# Substitutions at the Interface Between a Nanobody and a DUF3168 Domain-Containing Protein

Target, a DUF3168 domain-containing protein from unclassified Maricaulis: MSLPETHVREAITHMLEVSAEARSLFGSPLRLADAPGQRLAFPYLGWGRVQCRDRAAPDLDLIEVRQDLLVWDREDQIHQLTGQLRQILRRGTLPDLSPWVMMSLLPVFTDSFQTRRPQIRRGLIRFRALIASQEDIPT

Starting binder, a nanobody: EVQLQASGGGLVQAGGSLRLSCAASRSLLDFMYMGWYRQAPGKQRELVASISKFGIADYPDSVKGRFAISRDNAENTVYLQMNSLKPEDTAVYYCNTQNFGGRQFWGQGTQVTVSS

In silico complex, binder last:
Amino acid sequence: MSLPETHVREAITHMLEVSAEARSLFGSPLRLADAPGQRLAFPYLGWGRVQCRDRAAPDLDLIEVRQDLLVWDREDQIHQLTGQLRQILRRGTLPDLSPWVMMSLLPVFTDSFQTRRPQIRRGLIRFRALIASQEDIPT
Amino acid sequence: EVQLQASGGGLVQAGGSLRLSCAASRSLLDFMYMGWYRQAPGKQRELVASISKFGIADYPDSVKGRFAISRDNAENTVYLQMNSLKPEDTAVYYCNTQNFGGRQFWGQGTQVTVSS
């Protein structure tokens, strides 16, 4: 049984994979950290906090997912890189996620943070997704 | 738990061909990437071919045009067709998958030996 947050990650990775700009920045296969503290070549991506909330209506099961996408790079590159990443994902086409329909996927917050290494920063883009079951959508 | 079973290695003369197979214990649709890496004695493991869930394949220049990755989602199997083999292709070849969280899974290696 797939979880709705898994489909959010799949949608985001799809939009990156089909983007030549994203593959140039993050490699192919994408440099995606599996765990905190994993060391990959810069720049690289990782998943941050995820939150799911039910937004059920009488005839429609909606799930709100908030998913953080993290990026690490050198300090003088991070703001431009985070902005490029946001634009790639704002312009991306969502994949087929049956039996779920992603009604929206929007960046709602962007920030950057110092790391314990002074020349390395962590960028954050928070996405808000609204997901419905395909059975609730007219065909 | 993901199990990957690689097969198809062997001894071949330079210029020959081999086809490697990797059977997965679950649907290939669960993975973002499926691929092949190789490791020669005394060298680091290197990517040989990858194919994404969405059908995009990538190869390093050392094998581009000679190797082709493909998949059969109904059989949960990934293939590597290796043509125009050279002695420097001699290595242990490993099947690899990566899920959408970035976690990687590895099969047992299969030896490919290319004689001159």
């Amino acid at each position: 049984m797939s979880l709705p947050e898994t489909h959010v990650r799949e949608a985001i990775t799809h939009m990156l994979e089909v983007s030549a700009e994203a593959r140039s920045l993050f490699g192919s296969p994408l440099r995606l950290a599996d765990a905190p503290g994993q060391r990959l070549a810069f720049p690289y991506l990782g998943w941050g906090r995820v939150q799911c909330r039910d937004r059920a209506a009488p005839d429609l099961d909606l799930i709100e997912v908030r998913q953080d996408l993290l990026v690490w790079d050198r300090e003088d590159q991070i703001h431009q890189l985070t902005g490029q990443l946001r634009q790639i994902l704002r312009r991306g086409t969502l994949p087929d996620l049956s039996p779920w329909v992603m009604m929206s996927l929007l960046p709602v917050f962007t920030d950057s943070f110092q790391t314990r290494r002074p020349q390395i920063r962590r960028g954050l883009i928070r996405f808000r997704a609204l997901i419905a079951s395909q059975e609730d959508i007219p065909t | 738990e993901v199990q990957l079973q690689a097969s198809g290695g062997g001894l071949v003369q330079a210029g020959g061909s081999l086809r490697l197979s990797c059977a997965a214990s679950r649907s290939l649709l669960d993975f973002m990437y499926m691929g092949w890496y190789r490791q020669a004695p005394g060298k680091q493991r290197e990517l040989v071919a990858s194919i994404s869930k969405f059908g995009i394949a990538d190869y390093p220049d050392s094998v581009k045009g000679r190797f082709a990755i493909s998949r059969d989602n109904a059989e949960n199997t990934v293939y590597l067709q290796m043509n125009s083999l050279k002695p420097e292709d001699t290595a242990v070849y490993y099947c690899n998958t990566q899920n959408f969280g970035g976690r990687q899974f590895w099969g047992q290696g299969t030896q490919v030996t290319v004689s001159s």

Structures and effects on binding alike are a structure prediction model's reasonable guesses, not laboratory measurements. Residues are numbered sequentially along each chain shown.

## Y33R + K53S + F54S + Q98R

This variant changed one residue in CDR1, two in CDR2 and one in CDR3 of the starting design. It ranked far lower, and the starting design was kept. In that design, binder Y33 hydrogen-bonded to target E17 and the backbone of L30, K53 formed a salt bridge with E10, F54 rested against H14, and Q98 lay only loosely near P29, L30 and L32. The model could not place the variant reliably, so its new contacts cannot be read. Serine at 53 carries no charge to pair with E10, which may have contributed, but the four effects cannot be separated.

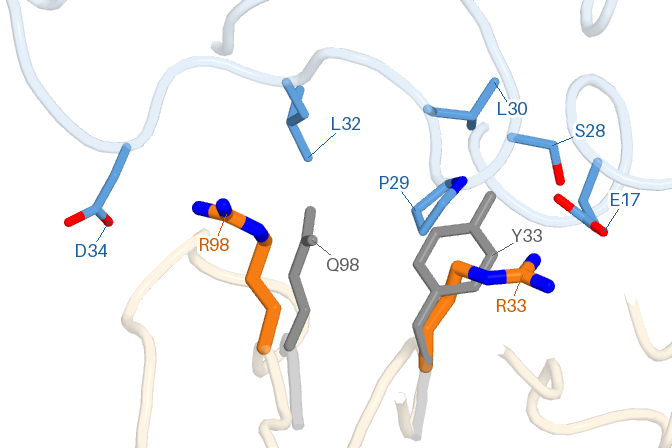
Close-up of Y33R and Q98R, with the old side chains in gray, the new ones in orange and target residues including E17, P29, L30 and L32 in blue; the variant is laid onto the earlier design's pose. Throughout, dashed lines are the polar contacts of just the one model drawn; some don't hold up in repeat predictions, and the text doesn't count them.

## F54H + I56A

Both substitutions fell in CDR2. The pair was predicted to destabilize the complex severely, and neither was carried forward. F54 had sat against target H14, and I56 against E17. Histidine is more polar than phenylalanine and alanine is smaller than isoleucine, so the pair probably offered the target helix less nonpolar surface. No dependable pose emerged to show what replaced the old contacts.

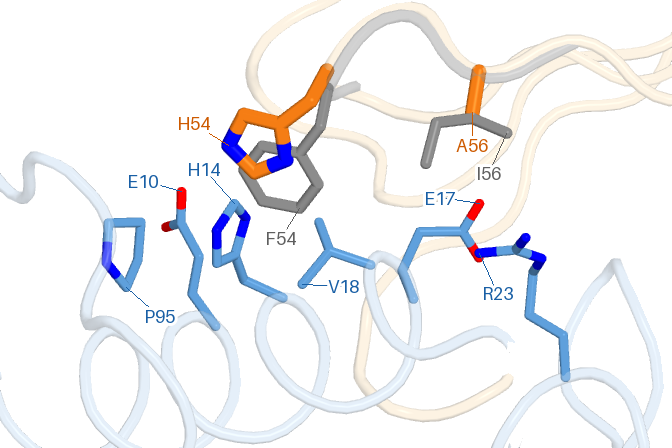
Close-up of F54H and I56A near target residues E10, H14 and E17, with the variant laid onto the earlier design's pose.

## S52Y + F54I + Q98N + F100R

Here two CDR2 and two CDR3 residues changed together, and the variant ranked far lower than the starting design, which remained in place. Binder F100 had been well engaged: its ring lay against target E10 and T13 while its backbone hydrogen-bonded to W47. S52 touched E17, F54 touched H14, and Q98 made only light contact. Arginine at 100 swapped a nonpolar ring for a long charged chain, a plausible source of trouble. With the predicted placement uncertain and four residues altered, that remains a suspicion.

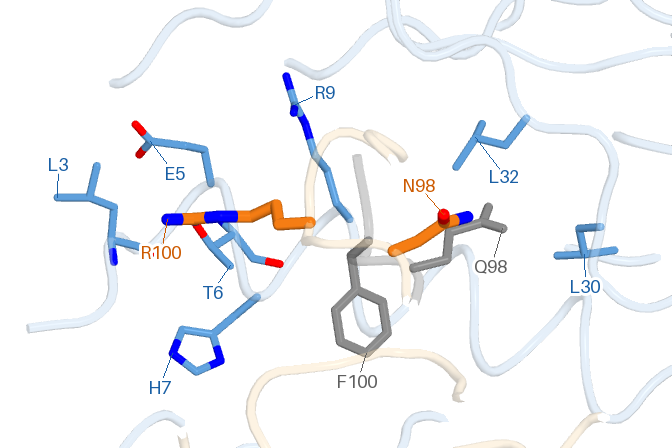
Close-up of F100R and Q98N near target residues T6, R9, L30 and L32, with the variant laid onto the earlier design's pose.

## G101N

This single CDR3 substitution ranked far higher than the starting design and became the best design so far. Glycine at 101 had only grazed target R9, L32, A33, D34 and W47. In its place, N101 made a hydrogen bond to R9. Glycine has no side chain, whereas asparagine brings a polar amide, which likely explains why a loose contact became a specific one. Because nothing else changed, the predicted gain belongs to this substitution.

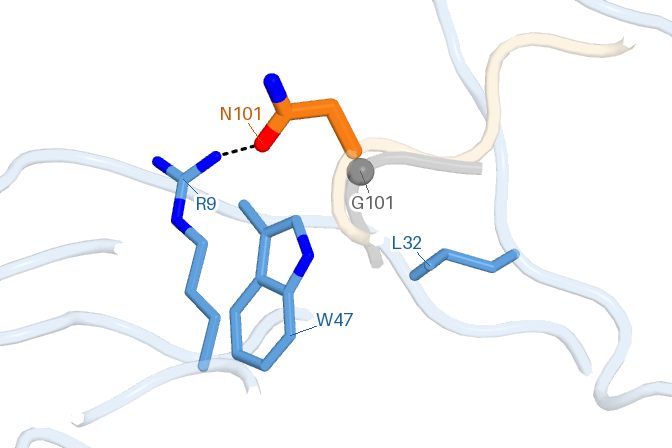
Close-up of G101N near target residues R9, L32 and W47.

## G102A

The neighboring glycine was changed alone, with N101 retained. The variant ranked far lower and was not kept. G102 had made only faint contact with target L32 and D34, so the loss of those contacts hardly accounts for so large a drop. Even a methyl group may have disturbed the loop in this setting, beside N101. The model gave no trustworthy arrangement from which to check.

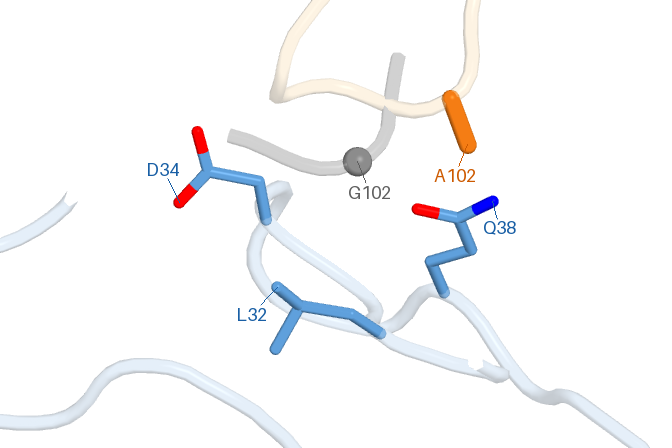
Close-up of G102A near target residues L32, D34 and Q38.

## G102N

Asparagine at the same position was also predicted to destabilize the complex by a large margin, leaving G102 in the best design so far. Asparagine is larger than alanine and adds a polar group, yet the amide that served well at 101 did not help one residue later. The binding pose was again unreliable, so the contacts do not show why.

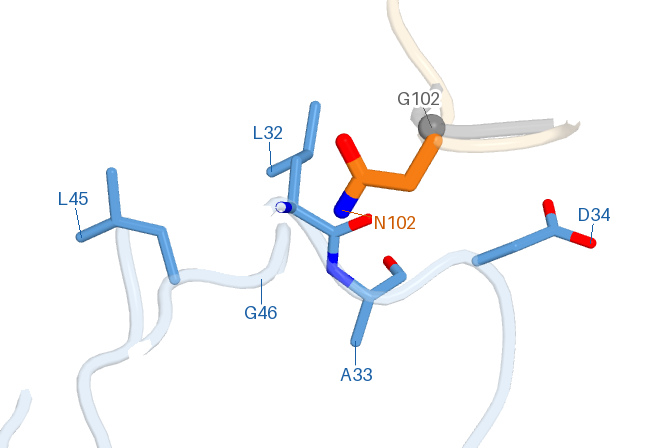
Close-up of G102N near target residues L32, A33 and D34, with the variant laid onto the earlier design's pose.

## M32Y + Y33R

These adjacent CDR1 substitutions ranked higher together, and both joined G101N in the best design so far. M32 had rested against target T13 and E17. Y32 kept those contacts, added L30, and hydrogen-bonded through its side chain to E17 and the backbone of L30. Y33 had previously made those same two hydrogen bonds; R33 now simply lay against P29. Tyrosine combines an aromatic ring with a polar hydroxyl, which probably suits this mixed patch.

Elsewhere, K53 gained contact with E10, F54 with T13, and D58 with S28. The gain belongs to the pair, since neither substitution was tested alone.

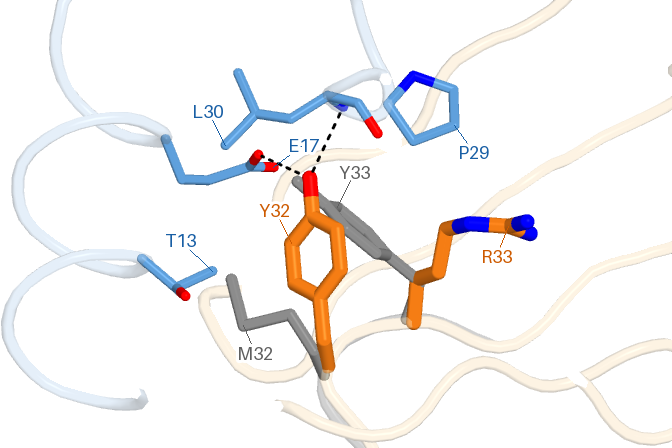
Close-up of M32Y and Y33R near target residues T13, E17, P29 and L30.

## D30N + G102A

Alanine returned at 102, now alongside a CDR1 change, and the variant ranked far lower. Both substitutions were dropped. D30 had no steady contact with the target, and neither did N30. A102 settled against target D34, but N101 lost its packing against R9. That lost contact may have mattered, though it seems small beside the predicted penalty, which the contacts do not fully explain.

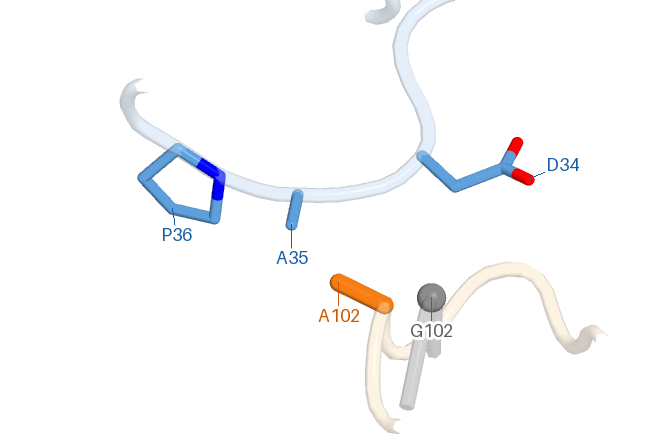
Close-up of G102A near target residues D34, A35 and P36, with the old binder laid onto the new pose.

## S50H + N101Y

One CDR2 and one CDR3 residue were replaced, and the complex was predicted to be strongly destabilized. The best design so far therefore kept S50 and N101. S50 had rested against target P29, while N101 both hydrogen-bonded to and packed against R9. Tyrosine is much bulkier than asparagine and may not have fitted the space beside R9. S50H could equally have been responsible, and the model settled on no convincing pose.

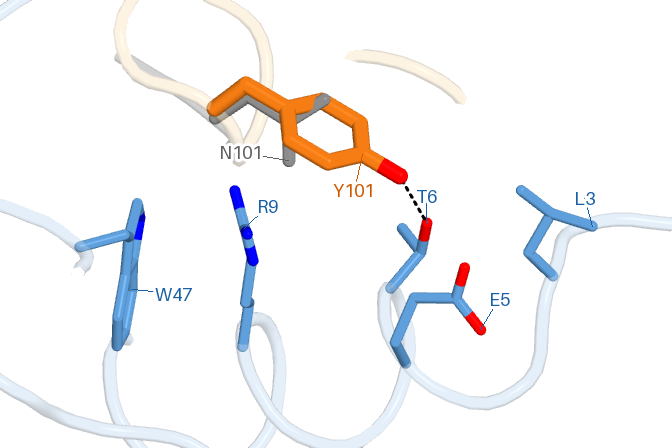
Close-up of N101Y near target residues E5, T6, R9 and W47.

## Y32F + R103Y

This variant ranked far lower, so Y32 and R103 stayed. Y32 had packed against target T13, E17 and L30 and hydrogen-bonded to E17 and the backbone of L30; R103 had only brushed D34. Phenylalanine keeps the aromatic ring but lacks the hydroxyl, so its side chain could not replace either hydrogen bond. That is a likely part of the predicted loss, although R103Y was not separated from it and the new contacts were too uncertain to interpret.

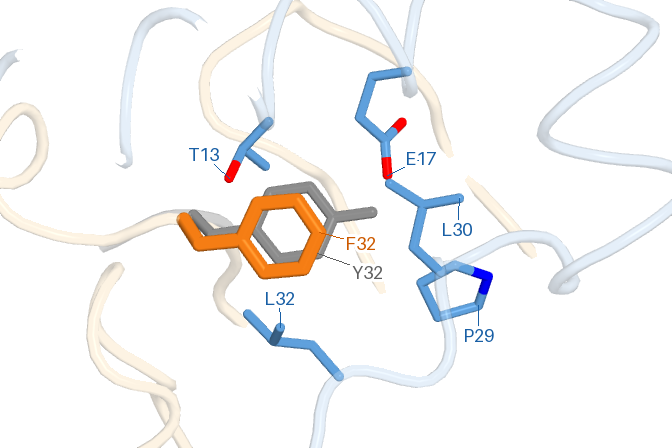
Close-up of Y32F near target residues T13, E17, P29 and L30.

## G102Y

Changed alone to tyrosine, position 102 again gave a variant that ranked far lower, and glycine was retained. G102 had only skimmed target L32, A33, D34 and W47, leaving contact that might in principle have been gained. Tyrosine's large ring was probably too much for this part of the loop. The absence of a reliable pose leaves the detail open.

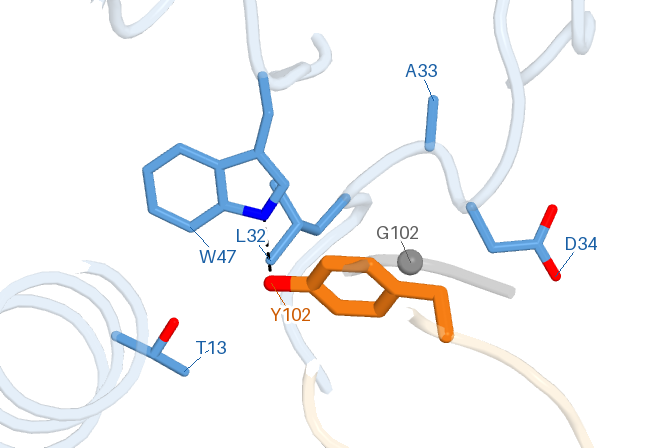
Close-up of G102Y near target residues L32, A33, D34 and W47.

## Y32N + I56V + G102A + R103V

With four substitutions spread over all three CDRs, this variant was predicted to destabilize the complex greatly. None was adopted. The old Y32 provided both packing and hydrogen bonds at target T13, E17 and L30, I56 lay against E17, and G102 and R103 had only slight contacts. Asparagine is polar but has no aromatic ring, so it probably could not cover the same patch. The drop cannot be assigned to Y32N alone, and no new contacts could be trusted.

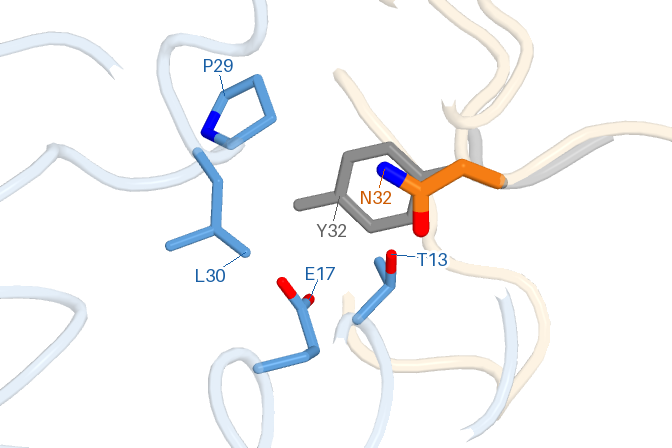
Close-up of Y32N near target residues T13, E17, P29 and L30, with the variant laid onto the earlier design's pose.

## S50N + F100Y + N101T + G102N

This variant altered S50 in CDR2 and three consecutive CDR3 residues. It ranked far lower, and the best design so far was unchanged. F100 had contacted target E10 and T13 and used its backbone to hydrogen-bond to W47; N101 had engaged R9; S50 had touched P29. Threonine is shorter than asparagine and lacks its amide, perhaps weakening the hold on R9. G102N had already failed to rank well alone, so several causes are possible, and the unreliable pose does not choose among them.

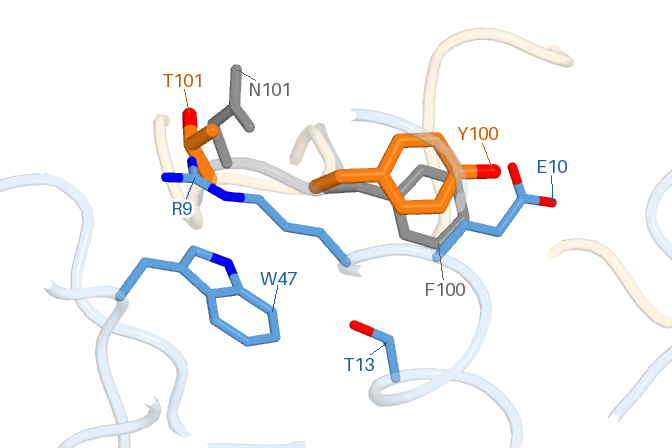
Close-up of F100Y and N101T near target residues R9, E10, T13 and W47, with the variant laid onto the earlier design's pose.

## S52G + I56D + F100Y + R103G

Two CDR2 and two CDR3 substitutions together ranked far lower, and all four were discarded. S52 had hydrogen-bonded to target E17, against which I56 also packed. Aspartate at 56 would bring a negative charge toward that negatively charged glutamate, a likely source of repulsion. The removal of S52's side chain and the changes at 100 and 103 came at the same time, however, and the model could not settle the complex.

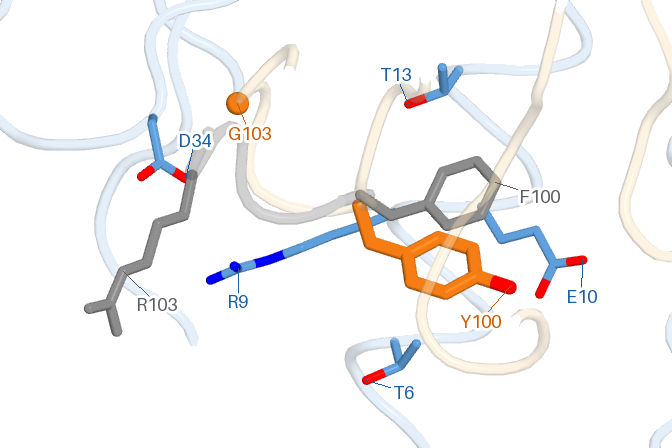
Close-up of F100Y and R103G near target residues R9, E10, T13 and D34.

## L29S + I56V + N101H + G102A

This variant ranked higher, and all four substitutions entered the best design so far. The clearest change was at 101: N101 had hydrogen-bonded to and packed against target R9, whereas H101 did both with T6 and R9. Histidine's larger polar ring plausibly allowed the wider reach. V56 preserved the contact with E17, and A102 packed against L32. Position 29 had no steady target contact before or after.

Alanine at 102 had accompanied large predicted losses beside N101, so its acceptance here may depend on H101 or another partner. The improvement belongs to the group.

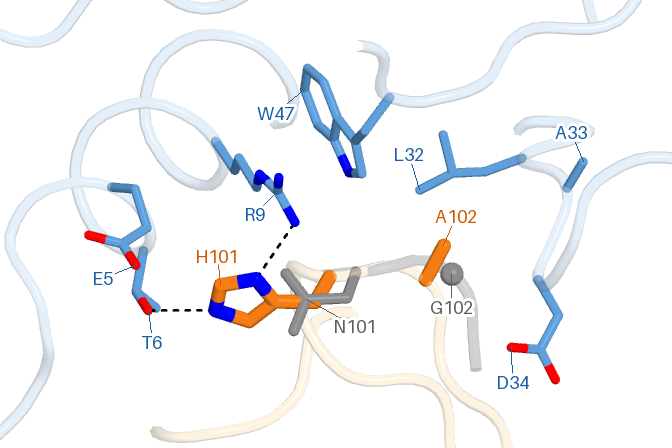
Close-up of N101H and G102A near target residues T6, R9, L32 and D34.

## D58E + F100Y

These two conservative-looking substitutions ranked far lower together, and neither was kept. D58 had hydrogen-bonded to target S28 and packed against S28 and P29. F100 had lain against E10 and T13, with its backbone hydrogen-bonded to W47. Glutamate keeps aspartate's charge but is longer, which may have upset the fit at S28. The hydroxyl added at 100 is another candidate, and without a dependable pose the two cannot be told apart.

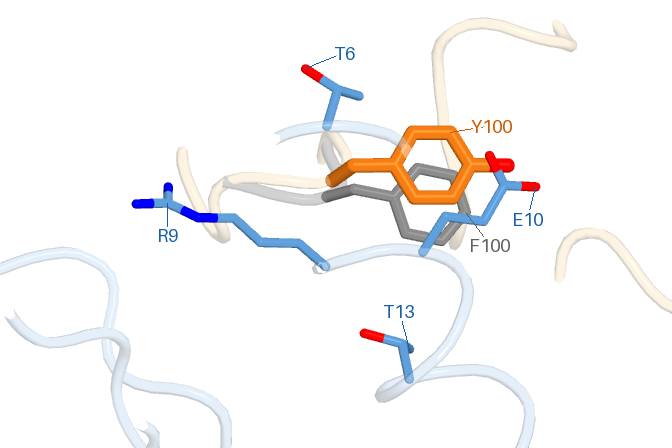
Close-up of F100Y near target residues T6, R9, E10 and T13, with the variant laid onto the earlier design's pose.

## The final design

The best design overall was the one that gained L29S, I56V, N101H and G102A. Relative to the start, it carries L29S, M32Y, Y33R, I56V, G101H and G102A, and it ranked far higher.

Final binder: EVQLQASGGGLVQAGGSLRLSCAASRSLSDFYRMGWYRQAPGKQRELVASISKFGVADYPDSVKGRFAISRDNAENTVYLQMNSLKPEDTAVYYCNTQNFHARQFWGQGTQVTVSS

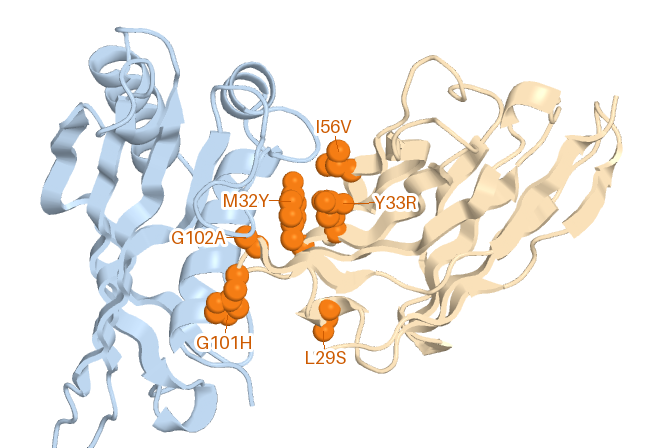
The whole final complex, with the target in pale blue, the binder in pale orange and the side chains that differ from the start shown as orange spheres.

## What this target wants from a binder

The predictions favor a binder that meets the target's helical residues T6, R9, E10, T13, H14 and E17 and the nearby loop from S28 to D34 with different chemistry at each place.

At 32, they favor tyrosine, which offers both a ring and a hydroxyl to E17 and L30; phenylalanine and asparagine appeared only in variants that ranked far lower, each with other changes. Arginine at 33 was acceptable beside Y32, but not in the earlier combination that left M32 in place.

In CDR2, the favored pattern is lysine at 53 for E10, phenylalanine at 54 for T13, H14 and E17, and a medium-sized nonpolar residue at 56 beside E17. Serine at 50 and 52 and aspartate at 58 complete the contacts with P29, E17 and S28. Replacements at these positions, other than valine at 56, accompanied large predicted losses, but always in combinations.

In CDR3, a polar side chain at 101 that reaches R9 has the clearest support: asparagine helped alone, and histidine, within a group, also reached T6. Phenylalanine at 100 is the safer choice, since arginine and tyrosine there appeared only in poorly ranked combinations. Position 102 calls for caution: alanine, asparagine and tyrosine each ranked far lower alone beside N101, yet alanine was accepted with H101. Q98 and the backbone of Q104 add hydrogen bonds to the backbone of L32 and to D34, respectively.

The predictions advise against placing negative charge near E17, giving up the positive charge that faces E10, or adding bulk at 102. The first two cautions rest on combined changes; only the third was tested by a substitution made alone.